# Minibinder variants against the head-to-tail stopper

Target, the head-to-tail stopper: MGLTGETVTVSRPGGTNRYGDPLPATEHQVTGCVIAPAGSDEQTDRQEQVTRRATVYADVDADVGATDRLVLADGTRWQVIGDPQRYRSPFAPAGVCQVHIERVTG

Starting minibinder: SMEKIRQLKAQITSGLDELESAVDKGESRETIRRLARRAILLVADYFRESGDPNAMDMIAILAAIENKPLSKEEMKKYIQATRDLLNQ

Folding the sequences together gives this model.
């Protein structure tokens, strides 16, 4: 009975070999995520058609990096923006990884 | 805005009360998980509006309620810690 939160697939780019050939991406899952859409007061009209922003709150030790893309439970694809931020509470044995993401279109 | 911040604080307080009631009543794990997640979303909005650094601690604590096998006593302690952080 350990299922909690939303499961997110992390797609990590493989990079290129020394000849410039692309290597395949790797994937793994992170469970227990909470997805918070961007607040309405901070939306911009200029880019609403092609981009959308959100924040993922995951386990503090979640394996997510700045180059990763996330596939959410609804199948939508998102790019991690900046470095994930990890917070550990001094008041409880708890922590969270905050990941800012932007919708990938086209 | 200050008005939106006050509204979010009231919504967080109401959400925490609902969560504590569910814990007291022994409602299902699924129910408690949904209420904890809803509270996290409200706190995330509150953080976006206020910049209150306590919000990240609140989210971490609520995430433990959603994701870890806690006793009733532990969950109530964490709910109270969240209230205390909100009202500093």
């Amino acid at each position: 009975m350990g299922l909690t939160g939303e499961t997110v697939t992390v797609s990590r780019p493989g990079g290129t070999n020394r000849y410039g050939d692309p290597l395949p991406a790797t994937e793994h899952q992170v469970t227990g995520c909470v997805i918070a859409p961007a607040g309405s007061d901070e939306q911009t009209d200029r880019q609403e058609q092609v981009t959308r922003r959100a924040t993922v709150y995951a386990d503090v030790d979640a394996d997510v990096g700045a180059t990763d893309r996330l596939v959410l439970a609804d199948g939508t694809r998102w790019q991690v923006i900046g470095d994930p931020q990890r917070y550990r509470s001094p008041f409880a044995p708890a922590g969270v990884c905050q990941v800012h993401i932007e919708r990938v279109t086209g | 805005s200050m008005e939106k911040i006050r509204q979010l604080k009231a919504q967080i307080t109401s959400g925490l009360d609902e969560l504590e009631s569910a814990v007291d009543k022994g409602e299902s794990r699924e129910t408690i998980r949904r209420l904890a997640r809803r509270a996290i979303l409200l706190v995330a909005d509150y953080f976006r509006e206020s910049g209150d650094p306590n919000a990240m601690d609140m989210i971490a604590i609520l995430a433990a309620i959603e994701n870890k096998p806690l006793s009733k006593e532990e969950m109530k302690k964490y709910i109270q810690a969240t209230r205390d952080l909100l009202n500093q």

All structures and effects on binding described here came from computational prediction, and none was measured in a laboratory.

## Helices 2 and 3 along the target's strands and loops

The first step was I61V in binder helix 3, where I61 had only grazed the target's S89 and A92. Predicted affinity decreased, and the starting sequence remained the working design. The variant could not be placed reliably on the target, so its contacts offered no explanation for the cost of shortening this side chain.

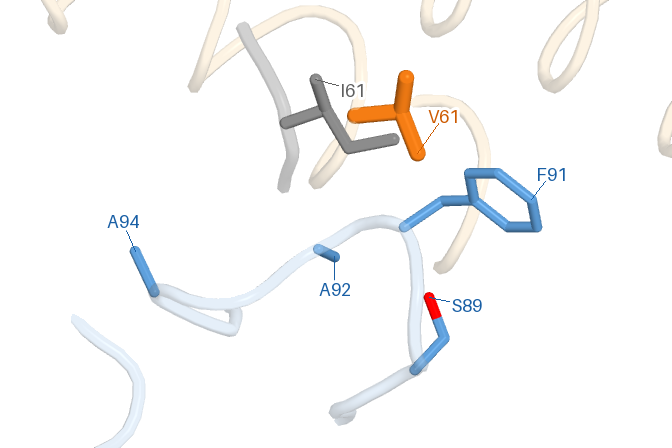
I61V near target S89, F91, A92 and A94, with the old side chain in gray, the new one in orange and target residues in blue. Only one of the repeated predictions is pictured each time, with dashes for its possible hydrogen bonds; a bond that most other predictions lack is treated as absent in the text.

In helix 2, the swap R37E reversed the charge of an arginine that had rested against the target's strand residue V34. The modelled interaction got weaker, and the binder's position became uncertain. Glutamate may have been too short to cover the valine as the hydrocarbon stem of arginine had.

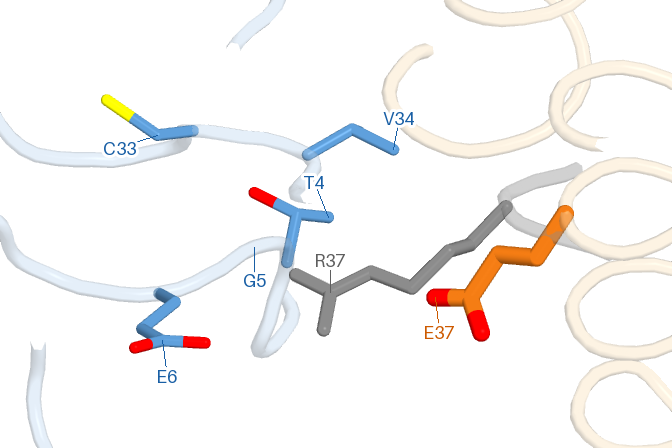
R37E beside target T4, E6 and V34.

A60K put a long, charged side chain in helix 3, where the binder's alanine had sat against target G95 and V96. This variant was a poorer predicted binder, with no dependable placement. Alanine opposite glycine allows a very close approach, which probably left little room for lysine.

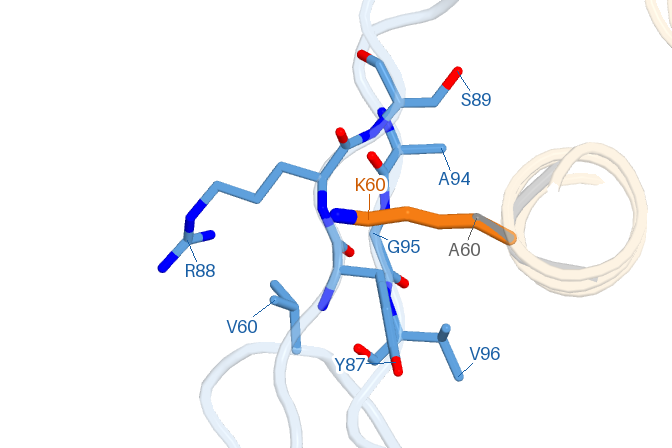
A60K laid onto the working design's pose, with target Y87, G95 and V96.

R37N exchanged the arginine lying on target V34 for a short, neutral amide. Predicted affinity fell. No trustworthy complex emerged, but the result suggested that an added negative charge was not the only way to do harm here, and that arginine's reach or positive charge mattered.

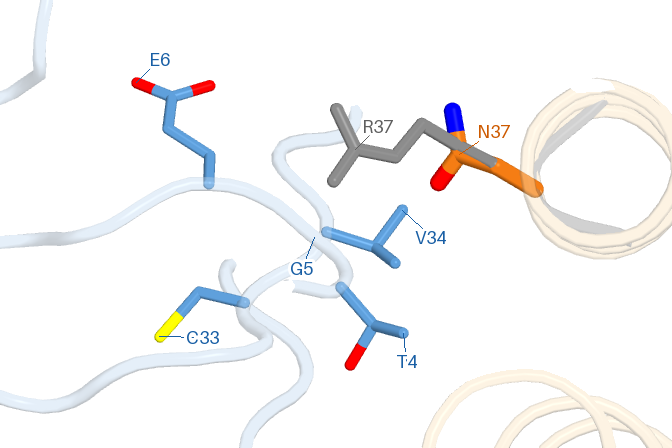
R37N overlaid on the working design's pose, near target E6, C33 and V34.

With A60Y, an aromatic ring took the place of the methyl group facing target G95 and V96. The modelled interaction weakened, and the arrangement of the two chains was left in doubt. Tyrosine and lysine differ chemically but are both far larger than alanine, making crowding the likeliest shared cause.

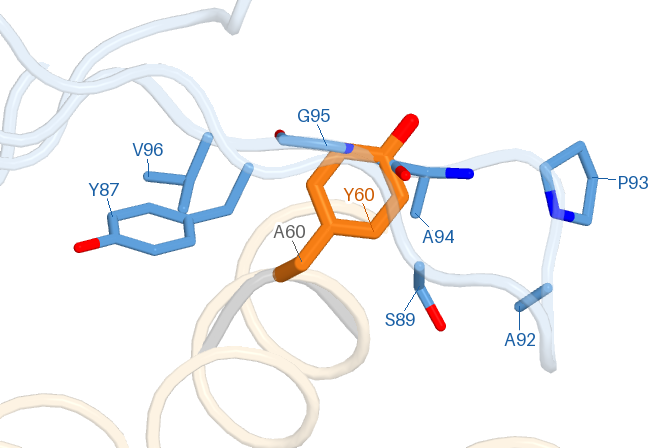
A60Y superimposed on the working design's pose, among target Y87, A94, G95 and V96.

The next step, R37D, placed a short acidic residue where the binder's arginine had covered target V34. The result was a poorer predicted binder that lacked a well-defined position. Like glutamate and asparagine, aspartate offered neither a long stem nor a positive charge, and these swaps could not separate the two losses.

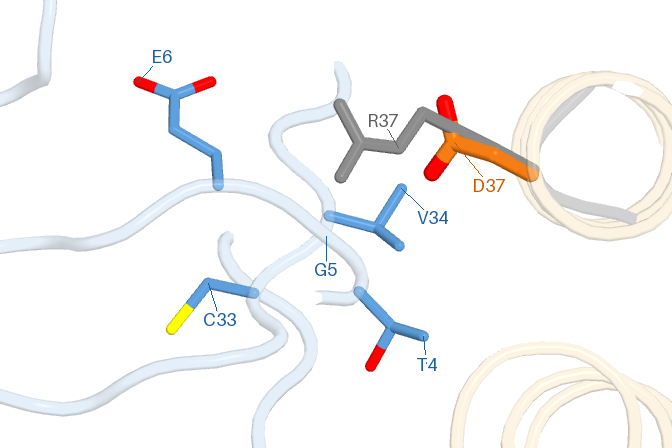
R37D laid onto the working design's pose, alongside target T4, E6 and V34.

## Helix 4 and the rim of the interface

L85Y changed a helix 4 leucine that had leaned on F91 in a target loop. Predicted affinity went down. The model gave no reliable geometry for the variant, so a poor fit of the larger, more rigid tyrosine against F91 was only a possibility.

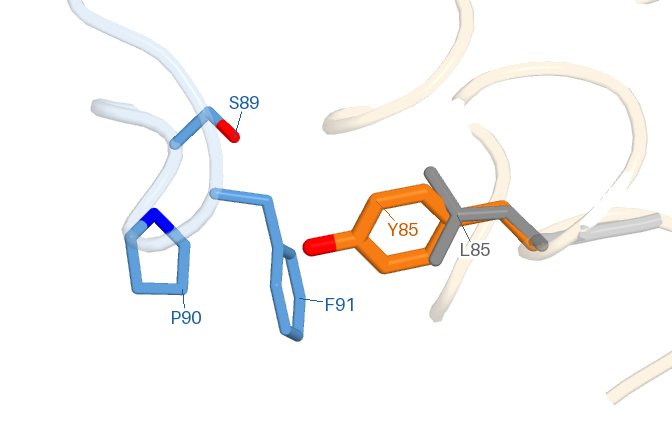
L85Y overlaid on the working design's pose, by target S89, P90 and F91.

E49Y replaced a helix 2 glutamate that had made no consistent contact with the target. The modelled interaction became weaker, with no settled binding position, and the contacts did not explain why. That even this swap unsettled the complex suggested that the starting interface was marginal, a reason to read the preceding losses cautiously.

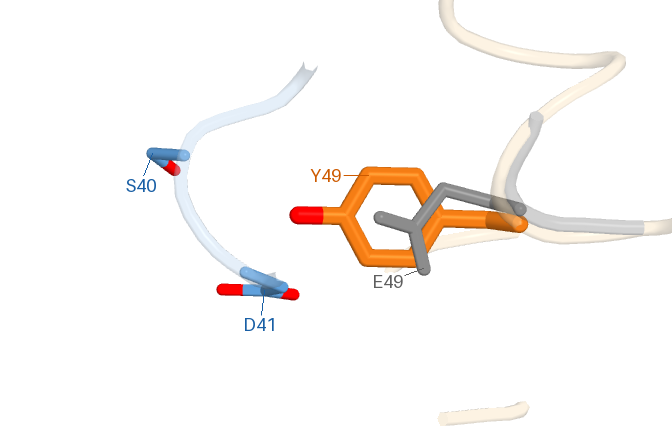
E49Y superimposed on the working design's pose, near target S40 and D41.

## The strand surface around target Y57 and V34

A63M lengthened a helix 3 alanine that had not steadily reached the target. Predicted affinity increased greatly, and the variant became the working design. M63 nestled against the target's strand residues Y57, A58 and V96. Elsewhere, binder D57 gained a hydrogen bond and close contact with target Y87, while binder M56 lost its contact with target Y57. The flexible, nonpolar methionine probably filled a space that alanine had left open, burying hydrophobic surface and seating the helix more firmly.

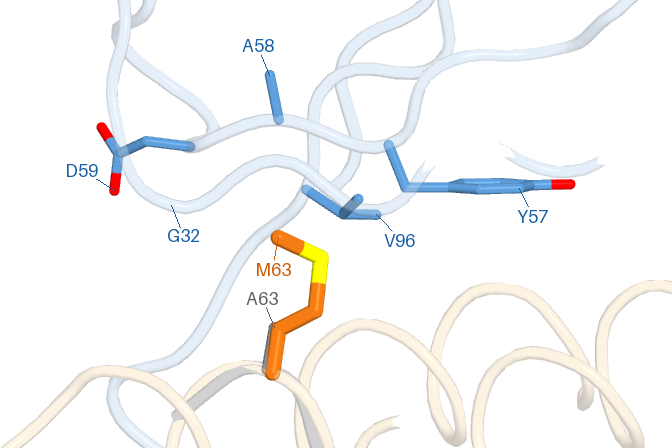
A63M with target Y57, A58 and V96.

On that background, I40M altered a helix 2 isoleucine that had pressed against target V34. The variant was a far poorer predicted binder, so I40 stayed. M40 still met V34, and the contacts alone did not account for the drop. Isoleucine's compact, branched shape may have fitted the valine in a way that a longer, more mobile chain could not.

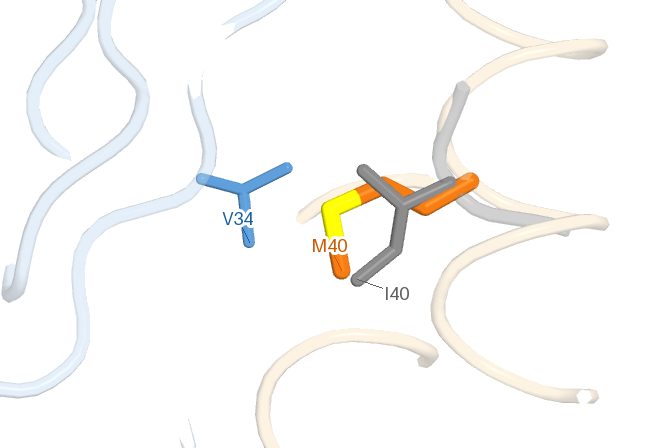
I40M opposite target V34.

## The target's loops and strand edges

R48I removed a helix 2 arginine that had hydrogen-bonded to the backbone of target P37 and lain against A38. The modelled interaction got weaker, and the swap was dropped. I48 made no lasting contact with the target. Isoleucine cannot donate a side-chain hydrogen bond, though its branching close to the backbone may have mattered more than the missing bond.

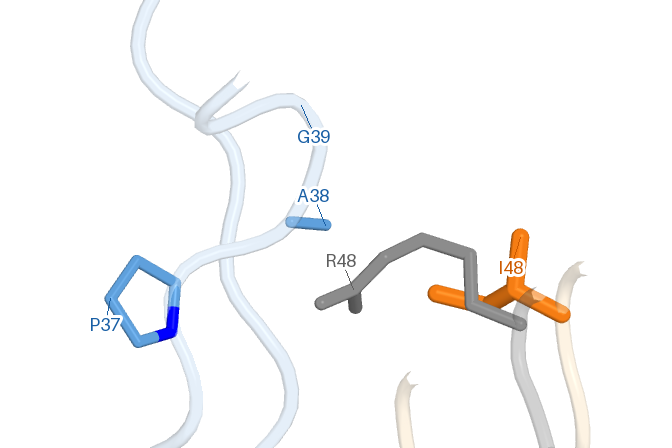
R48I beside target P37, A38 and G39.

E66K reversed a charge in helix 3, where the glutamate had only brushed target T4, G5 and V34. Predicted affinity increased, and K66 joined M63 in the working design. The lysine formed a salt bridge with target E6, donated a hydrogen bond to the backbone of G32 and lay along V34. Binder I59 also gained contact with target V96. Lysine probably suited this spot because its stem could cover the valine while its charged tip reached an acidic group that glutamate would have repelled.

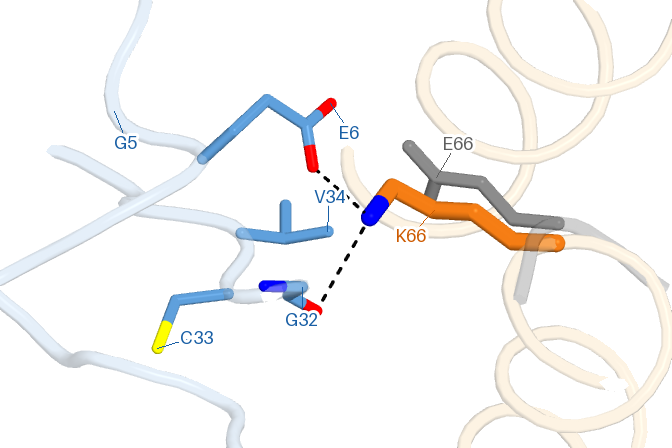
E66K among target E6, G32 and V34.

D57L made a helix 3 position nonpolar. The aspartate had hydrogen-bonded to target Y87 and S89 and fitted against both, as well as F91. Predicted affinity was essentially unchanged, and the working design kept D57. L57 rested on target P90 instead, and binder M56 regained contact with target Y57. New nonpolar contact may have roughly offset the lost hydrogen bonds.

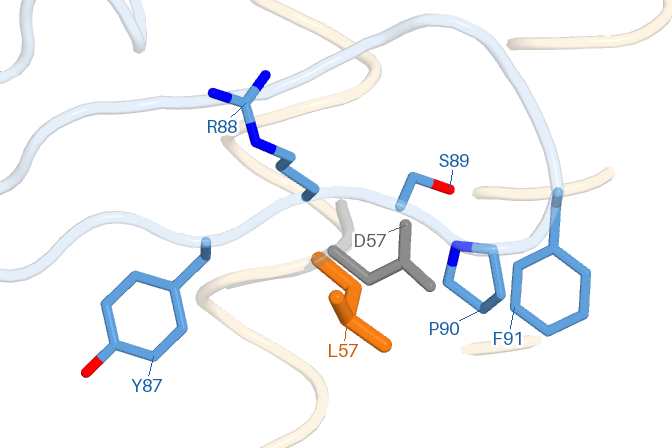
D57L next to target Y87, S89, P90 and F91.

R48L substituted leucine for the arginine bonded to the backbone of target P37. The modelled interaction held about level, and the swap was not carried forward. L48 only skimmed target A38, and binder A60 lost contact with target A94. The hydrogen bond thus looked dispensable in this design. The contrast with isoleucine could have reflected side-chain shape or the added support of K66, which the earlier step had lacked.

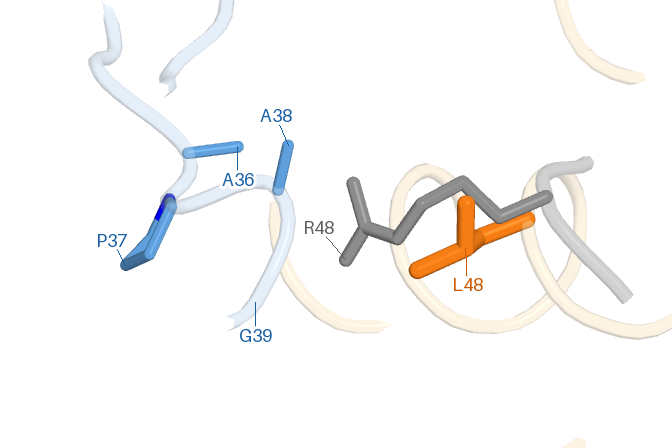
R48L near target A36, P37, A38 and G39.

## Helices 1 and 2 at the periphery

In helix 1, K4R exchanged one positive residue for another at a site in glancing contact with target E42. The variant was neither a better nor a poorer predicted binder, and K4 was retained. R4 found no stable partner on the target, suggesting that a nearby opposite charge was not enough to make a useful salt bridge.

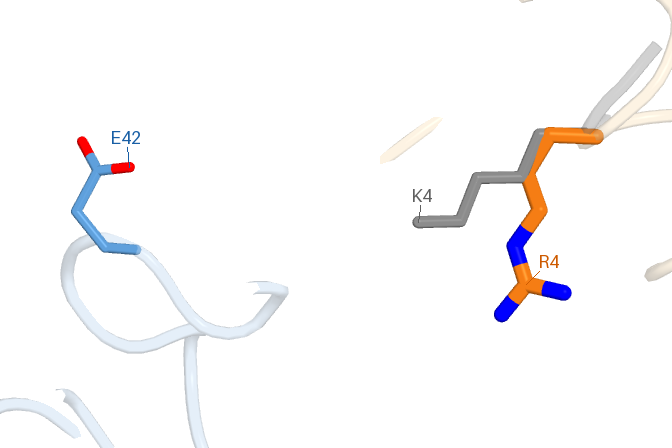
K4R with target E42.

F47H introduced a smaller, more polar ring in helix 2, where phenylalanine had lightly touched target Q98. Predicted affinity stayed about the same, and the working design was left as it was. H47 made similarly faint contact with Q98, so neither ring appeared to contribute much to the interface.

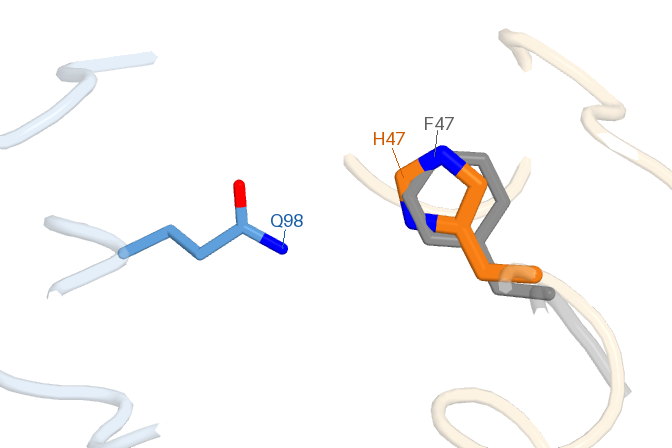
F47H facing target Q98.

R48W set a bulky aromatic residue in place of the arginine that had reached the backbone of target P37. There was no clear change in the modelled interaction, and the swap was set aside. W48 just grazed target S40, while binder D57 lost contact with target F91. The site seemed open enough to accept a large ring without offering it a pocket.

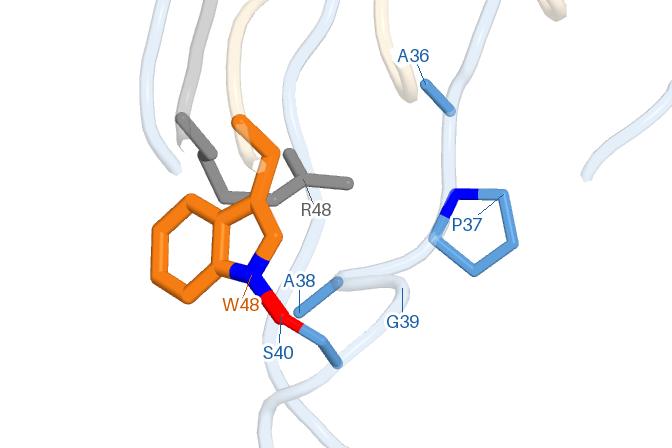
R48W alongside target P37, A38, G39 and S40.

## The flanks at target Y87 and P37

D57M replaced the binder aspartate that had hydrogen-bonded to target Y87 and S89 and touched F91. The variant was a comparable predicted binder and was not adopted. M57 settled on target P90, binder I61 and A81 gained contact with target F91, and binder M56 again met target Y57, while binder A60 lost target A94. As with leucine, polar contacts appeared to have been traded for nonpolar ones of similar worth.

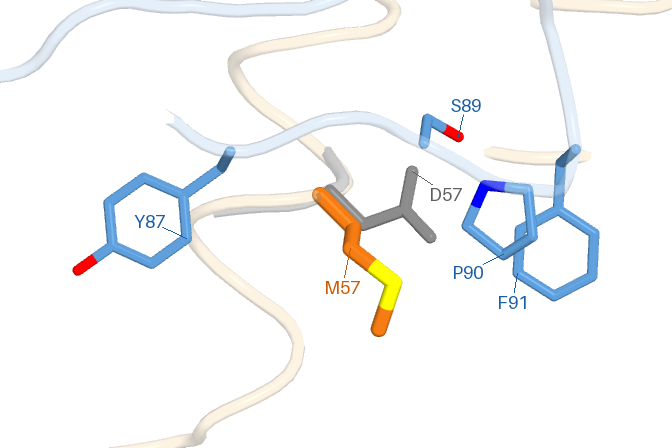
D57M by target Y87, S89, P90 and F91.

R48K kept the positive charge of the arginine that had bonded to the backbone of target P37. Predicted affinity hardly moved, so R48 remained. K48 had no persistent target contact, and the salt bridge between binder K66 and target E6 also disappeared. This hinted that the benefit of K66 did not rest on its salt bridge alone.

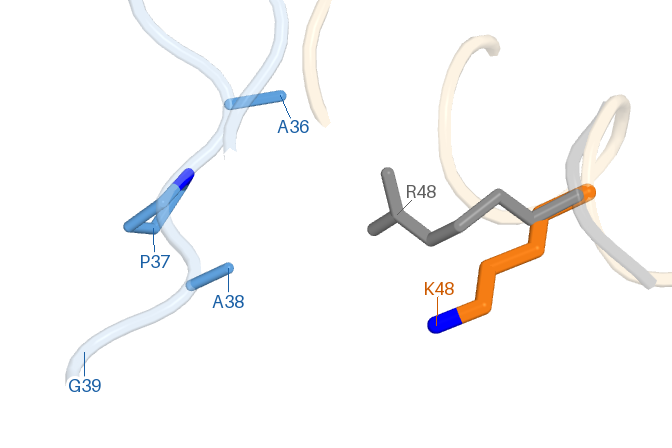
R48K close to target A36, P37, A38 and G39.

## The whole interface

The best design of the series carried A63M and E66K. It was a far better predicted binder than the start, and its interface was modelled with confidence.

Final sequence: SMEKIRQLKAQITSGLDELESAVDKGESRETIRRLARRAILLVADYFRESGDPNAMDMIAILMAIKNKPLSKEEMKKYIQATRDLLNQ

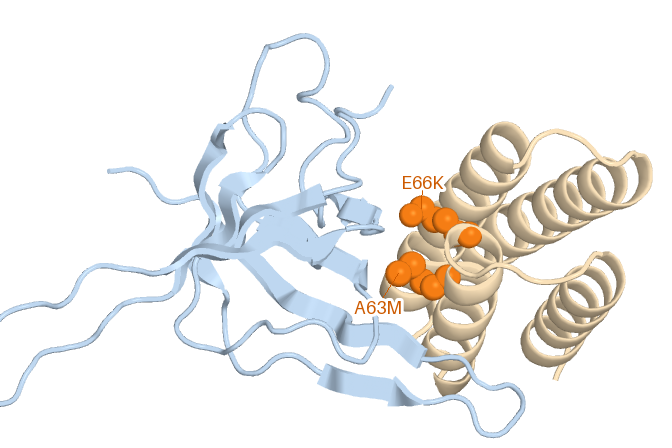
The final complex, with the target in pale blue, the binder in pale orange and the side chains changed by A63M and E66K as orange spheres.

The predictions favored a binder that covered the target's strand surface with well-fitted nonpolar side chains. In helix 3, that meant methionine at 63 reaching target Y57, A58 and V96, with binder I59 alongside and a small alanine at 60 against target G95. Lysine was preferred to glutamate at 66, near target E6, G32 and V34. In helix 2, the long arginine at 37 and the branched isoleucine at 40 were favored over their replacements against target V34. Binder L41, A44, M56, N67 and Y78 also made contacts, but were never varied.

The flanks were more permissive. Binder position 57 accepted either a hydrogen-bonding aspartate or a nonpolar chain, and the swaps at 4 and 47 made little difference. Position 48 tolerated leucine, tryptophan and lysine once K66 was present, although isoleucine had lowered predicted affinity before that.

The predictions argued most strongly against methionine at binder position 40. They also disfavored bulky residues at 60, shorter polar or acidic residues at 37, and I61V, L85Y and E49Y, though all of these were tried only on the apparently fragile starting design.